A lone glutamate stands out among the mostly nonpolar residues of this site on CutA, a putative divalent ion tolerance protein from Nitrobacteraceae. The binder is a 91-residue minibinder. Every structure and every change in binding described here is computed, not measured.

Target sequence: MADDVCIVMTTVTTPEQAKALARAVVDARLAACAQTLPISSCYRWEGKVVEDGEQMILFKTRTDQFAVLEVLLLELHPYDTPEIIRLPVDGVGEKYRAWLMGEVG

Starting binder sequence: SIFVKIVRLDDPGESEEMKEVARKIIEALQRMGKSRFRYRGGEGREISVRVVPQPGEPLPVLLVITNAPPEEAFEMLKEALEGVEADEARQ

This is the structural model for those sequences.
Amino acid sequence: MADDVCIVMTTVTTPEQAKALARAVVDARLAACAQTLPISSCYRWEGKVVEDGEQMILFKTRTDQFAVLEVLLLELHPYDTPEIIRLPVDGVGEKYRAWLMGEVG
Amino acid sequence: SIFVKIVRLDDPGESEEMKEVARKIIEALQRMGKSRFRYRGGEGREISVRVVPQPGEPLPVLLVITNAPPEEAFEMLKEALEGVEADEARQ
Repeated sequence: MADDVCIVMTTVTTPEQAKALARAVVDARLAACAQTLPISSCYRWEGKVVEDGEQMILFKTRTDQFAVLEVLLLELHPYDTPEIIRLPVDGVGEKYRAWLMGEVG
Repeated sequence: SIFVKIVRLDDPGESEEMKEVARKIIEALQRMGKSRFRYRGGEGREISVRVVPQPGEPLPVLLVITNAPPEEAFEMLKEALEGVEADEARQ
């Protein structure tokens, strides 16, 4: 019964950007929770491998809200080509699921 | 400082006035083959609306993004509707 819950992941540069984006998504009821982690990224850019510090955001939400959430993220995200990845969830504690389903939509 | 609202036409908790304005915006944009509209009000106020389909559902939602405070957002949305209707009349 977890296929109706998903995690949506994106990455921004600064804690301020992460806070602003998380606030907008949760206030719009497109996610029940947004959790932010500082991360180290390694990626190819303009022919070179670069390393940066970034902020990863994990949104806990309903699977049926991904389409709307993606549109909002594309509108608000500071990057031209934002990372927006939906992770399927195959198990979630029922008490948490019940809360999440009531806070989204 | 931005305010984001999702207007869901089948939400019994949403005011009928809000749903009616959103429905009119959605329908007008769909008749024009468009999914978004931006309106610039006075004093730097802006509002953006976007029709977002929901997979597996018959009704889209209206995504509203504005720099107006929440208590002014509905008036800005009504102004956006007037703008959409004016654009439709020019087609």

The glutamate is the target's E75, on a helix that also presents A67, V68, V71, L72 and L76. The binder covers this helix and the target's nearby A28 and L30 with the strand residues V4, I6, V52, V61, L63 and I65 and the loop residue P55. Binder R50 forms a salt bridge with E75, while binder R8 reaches the target's Q65 and G105. Each mutant is compared with the baseline, the best design so far, and every substitution is in the binder.

The first mutant changes L to K at position 63, and predicted affinity decreases sharply. In the baseline, this leucine on the fourth strand rests against the target's V71 and L72. With lysine, the binder cannot be placed reliably on the target. The likely cause is the cost of burying a charge among hydrocarbon side chains that cannot replace the water it gives up.

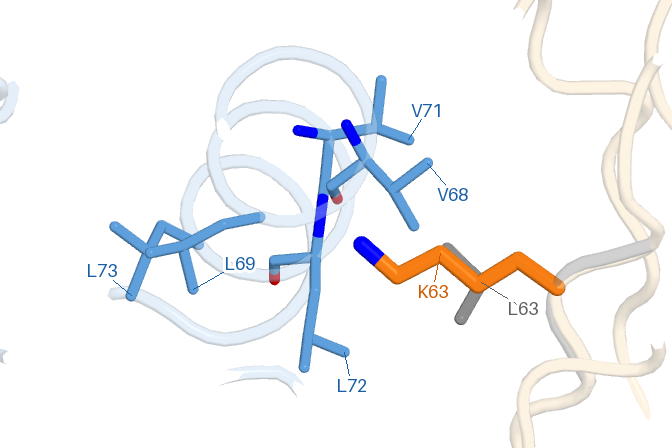
L to K at position 63 is overlaid on the baseline pose, with the old side chain in gray, the new one in orange and target residues, including V71 and L72, in blue. Each close-up shows one of several predicted models, with close polar atoms joined by dashes; the text goes by what most predictions agree on, which may be fewer bonds.

Changing L to Y at position 63 gives a mutant that ranks far lower than the baseline. The leucine's contacts with target V71 and L72 again give way to an uncertain binding mode. Tyrosine is uncharged, so charge cannot be the only problem at this position. Its rigid ring and polar hydroxyl probably suit the space poorly.

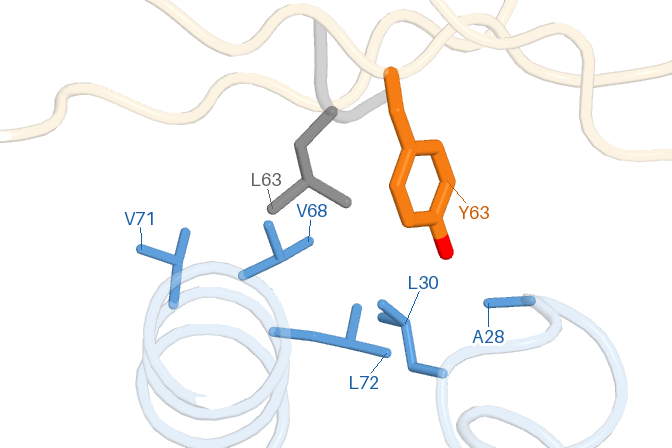
L to Y at position 63 is shown with the target's A28, L30, V68, V71 and L72.

With I to F at position 65, the predicted effect is negative. The isoleucine, further along the fourth strand, lies against the target's L72, E75 and L76. Phenylalanine keeps the position hydrophobic, but the model settles on no dependable arrangement of the complex, so there are no new contacts to explain the loss. The starting design remains the baseline.

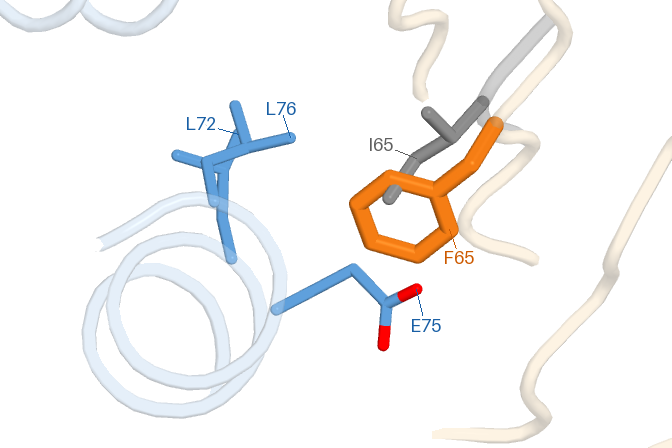
I to F at position 65 appears beside the target's L72, E75 and L76.

The substitution of I to V at position 6 increases predicted affinity by a large margin. This residue sits on the first strand and touches the target's L30 both before and after, so the contacts do not explain the gain. Valine keeps the branched shape that favors a strand while being one carbon smaller, and may let the sheet sit more comfortably. This mutant becomes the baseline.

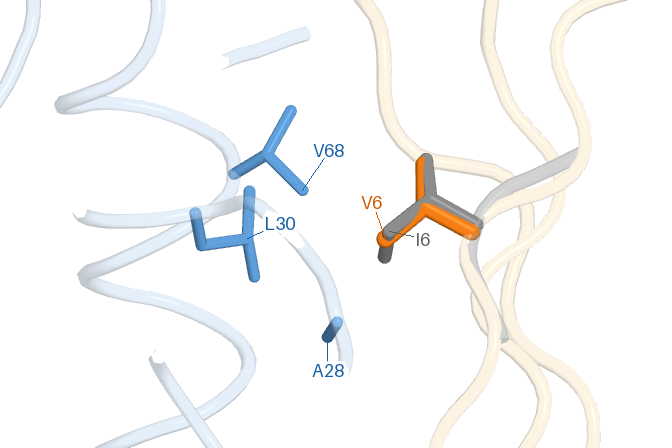
I to V at position 6 is drawn with the target's A28, L30 and V68.

Next comes R to M at position 8, which scores far below the new baseline. From its loop, the arginine makes a hydrogen bond to the target's Q65 and leans on G105, the end of the target chain. Methionine only grazes G105 and loses the hydrogen bond. A long side chain alone seems insufficient here, which suggests that arginine's polar, charged tip is what matters.

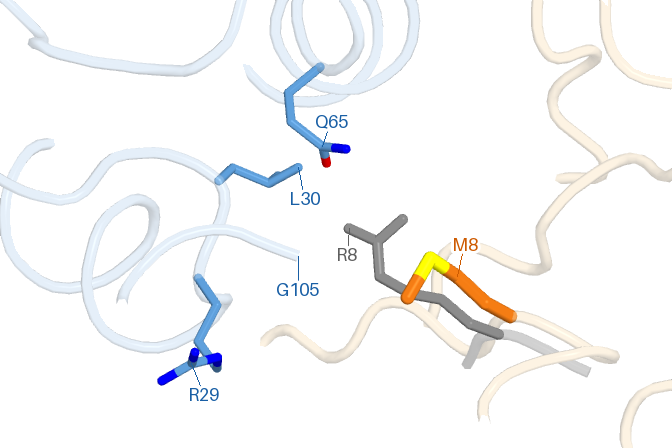
R to M at position 8 is shown near the target's R29, L30, Q65 and G105.

A mutant with S to V at position 48 outperforms the baseline in silico. The serine, on the third strand, has no lasting contact with the target, and valine merely brushes the target's E75. So light a touch hardly accounts for the improvement. Valine favors strands more than serine does, so it may steady the sheet that carries the interface. The baseline now includes both V6 and V48.

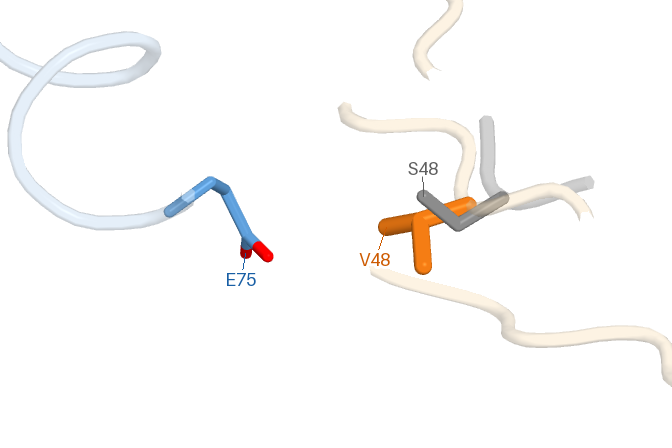
S to V at position 48 appears with the target's E75.

On this background, I to F at position 65 is tried again and leaves predicted affinity essentially unchanged. The isoleucine now meets the target's L72 and E75, and phenylalanine adds L76. Elsewhere, binder L63 gains contact with target V68, while binder R50 stops packing against E75. The substitution is not kept, but its two outcomes show that the effect of a side chain can depend on the rest of the sequence.

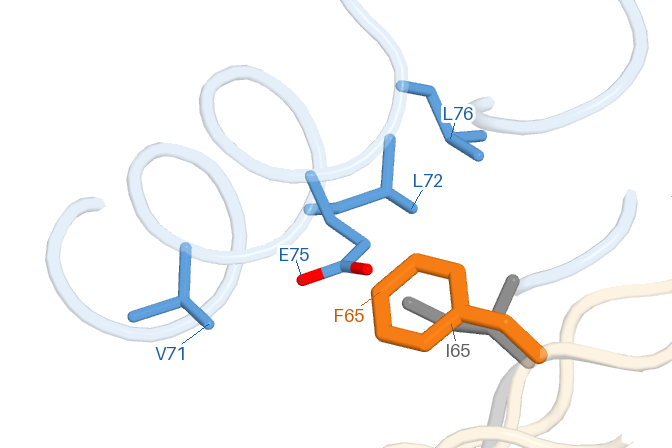
I to F at position 65 is drawn with the target's V71, L72, E75 and L76.

The predicted effect of V to Y at position 52 is strongly negative. The valine projects from the third strand onto the target's V68 and V71, whereas the tyrosine mutant has no trustworthy placement. Valines pack at short range, and a large ring inserted between them plausibly holds the sheet away from the helix.

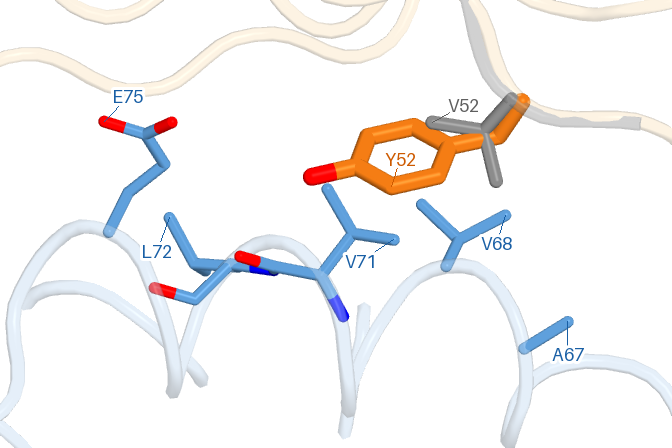
V to Y at position 52 is overlaid on the baseline pose, among target residues including A67, V68 and V71.

Substituting L to W at position 63 makes the design underperform badly in silico. Where leucine fits against the target's V71 and L72, tryptophan leaves the complex without a well-defined geometry. It is largely hydrophobic, but it is also the bulkiest side chain. Together with the tyrosine result, this suggests that the middle of the interface is selective about shape.

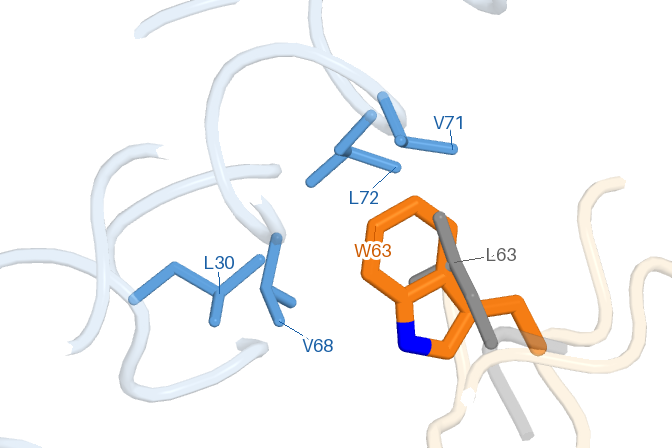
L to W at position 63 is shown with the target's L30, V68, V71 and L72.

With P to L at position 55, the mutant ranks about level with the baseline. The loop proline touches the target's A67, while leucine finds no consistent partner. Binder V6 also loses a contact with target V68 that it makes in the current baseline. Neither contact appears essential on its own, but the substitution offers no advantage and proline stays.

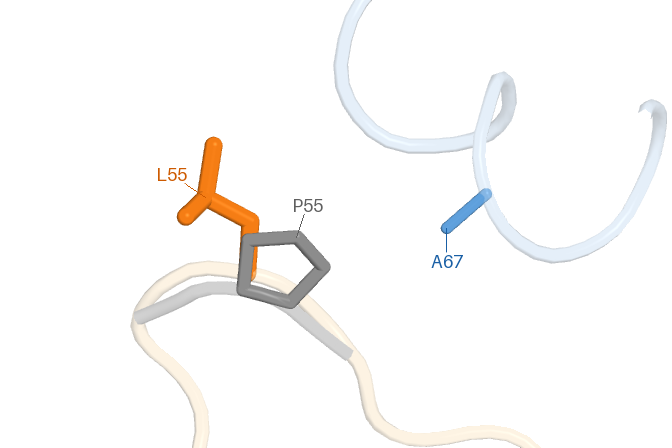
P to L at position 55 appears next to the target's A67.

Changing R to P at position 50 has a roughly neutral predicted effect. The arginine, on the third strand, lies along the target's V71 and E75 and pairs with the glutamate's charge. Proline still touches both residues but cannot form the salt bridge. This tolerance is surprising, since proline usually disturbs strands, and it suggests that this particular salt bridge adds little. The baseline keeps R50.

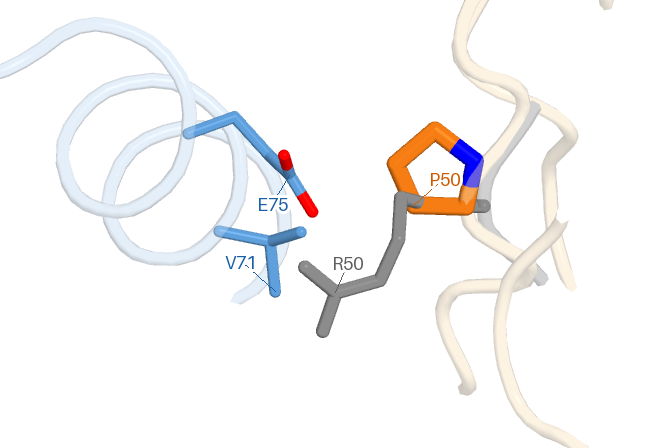
R to P at position 50 is drawn with the target's V71 and E75.

Predicted affinity decreases steeply with V to E at position 52. Glutamate retains the valine's contact with target V71 but loses V68. Binder V6 also parts from V68, and binder I2 picks up the target's L76, hinting at a shifted fit. A carboxylate is probably costly against this nonpolar patch. As with tyrosine, a longer and more polar side chain seems a poor replacement for compact valine.

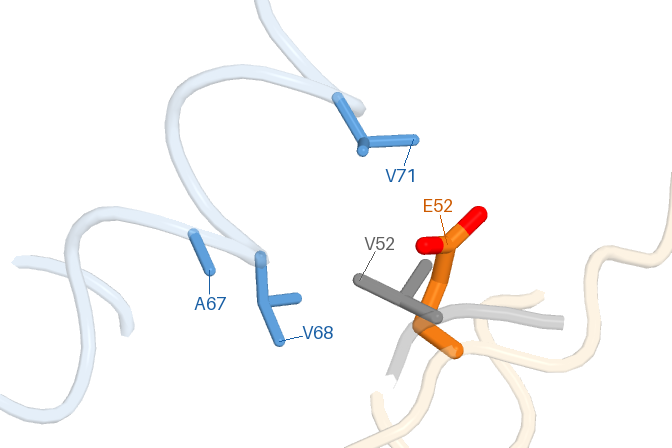
V to E at position 52 is shown with the target's A67, V68 and V71.

The mutant carrying S to D at position 35 scores on a par with the baseline. Neither side chain engages the target steadily from this loop, and contact with the target's A67 simply passes from binder P55 to binder V52. An added negative charge is apparently easy to accommodate away from the binding surface. The substitution is not carried forward.

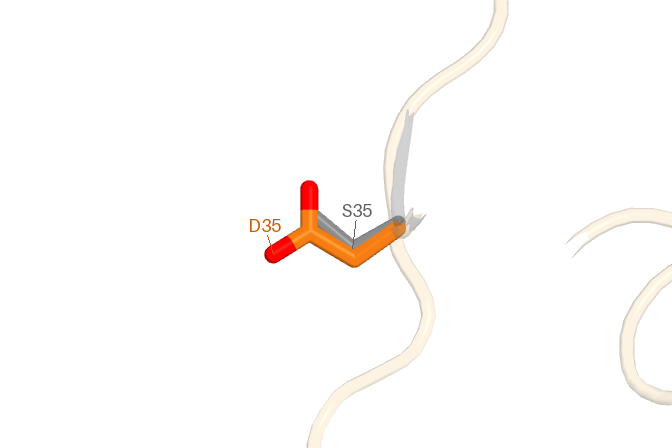
S to D at position 35 is shown with no target residue near enough to draw.

One residue along, R to Y at position 36 ranks far lower than the baseline. This arginine on the second strand forms a salt bridge with the target's E75, an interaction present in the baseline though not in the starting design. Tyrosine makes no stable contact with the target, and packing is also lost between binder V6 and target V68 and between binder R50 and E75. Of the arginines that pair with this glutamate, R36 seems the more important, although the tyrosine itself may also unsettle the fit.

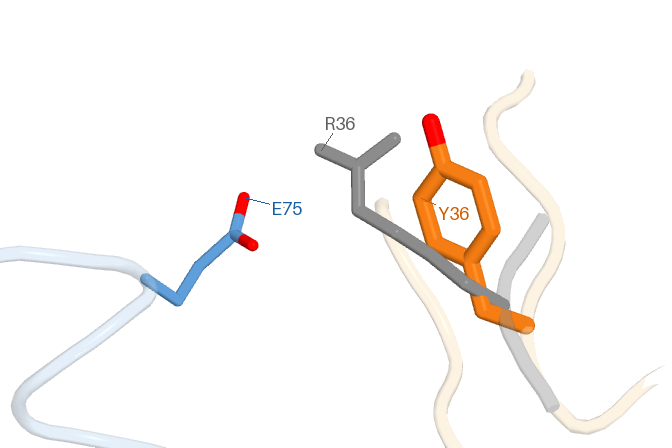
R to Y at position 36 appears with the target's E75.

For V to F at position 4, the predicted effect is large and negative. The valine, on the first strand, nestles against the target's A28 and L72. With phenylalanine, no convincing bound arrangement emerges. The simplest reading is that the space between these target residues accepts a small branched side chain and has too little room for a ring.

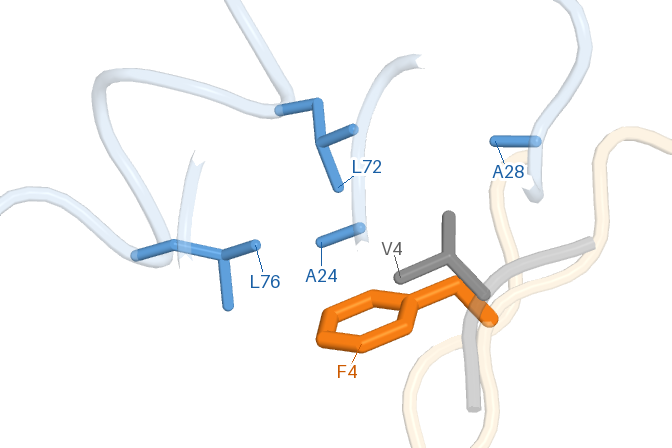
V to F at position 4 is drawn among the target's A24, A28, L72 and L76.

A change of L to S at position 63 scores far below the baseline. Without the leucine against the target's V71 and L72, the binder's position is again uncertain. Serine is too small to crowd them, and more likely leaves a cavity with a polar group inside. Charged, aromatic and small replacements all fare poorly, so this position appears to need both leucine's size and its nonpolar character.

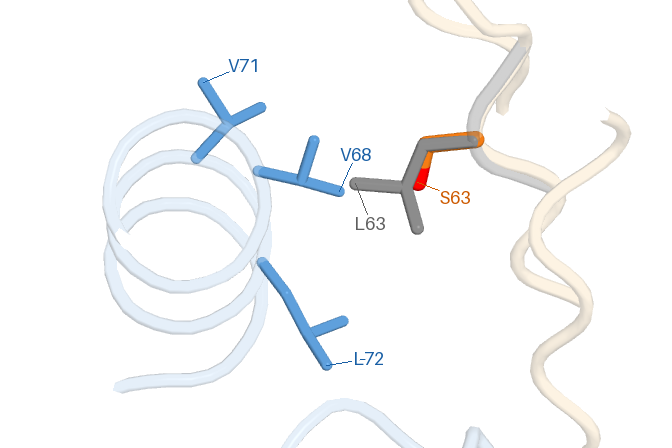
L to S at position 63 is overlaid on the baseline pose, with the target's V68, V71 and L72.

The best design of the series combines I to V at position 6 with S to V at position 48. It ranks far higher than the starting design, and its interface is modelled with confidence.

Final binder sequence: SIFVKVVRLDDPGESEEMKEVARKIIEALQRMGKSRFRYRGGEGREIVVRVVPQPGEPLPVLLVITNAPPEEAFEMLKEALEGVEADEARQ

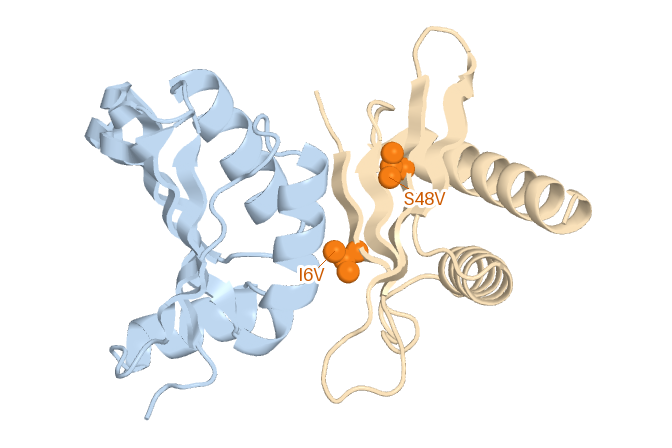
The whole complex shows the target in pale blue and the binder in pale orange, with the substituted side chains V6 and V48 as orange spheres.

For this target, the predictions favor a sheet of closely fitted aliphatic side chains laid over its V68, V71 and L72 and extending to its A28 and L30. On the binder, that means leucine at position 63 and valines at positions 4 and 52, with V61 and I65 completing the surface. Valine is preferred to isoleucine at position 6, and to serine at position 48, where it may support the strand. Around this core, the predictions favor arginine at position 8 for the target's Q65 and G105, and arginine at position 36 for its E75.

Binder positions 35, 50 and 55 tolerate the substitutions tried without gaining from them, and phenylalanine at position 65 is neutral at best. The changes to avoid, by these predictions, are aromatic rings at positions 4, 52 and 63, charged or small polar side chains in the hydrophobic center, and the loss of R8 or R36.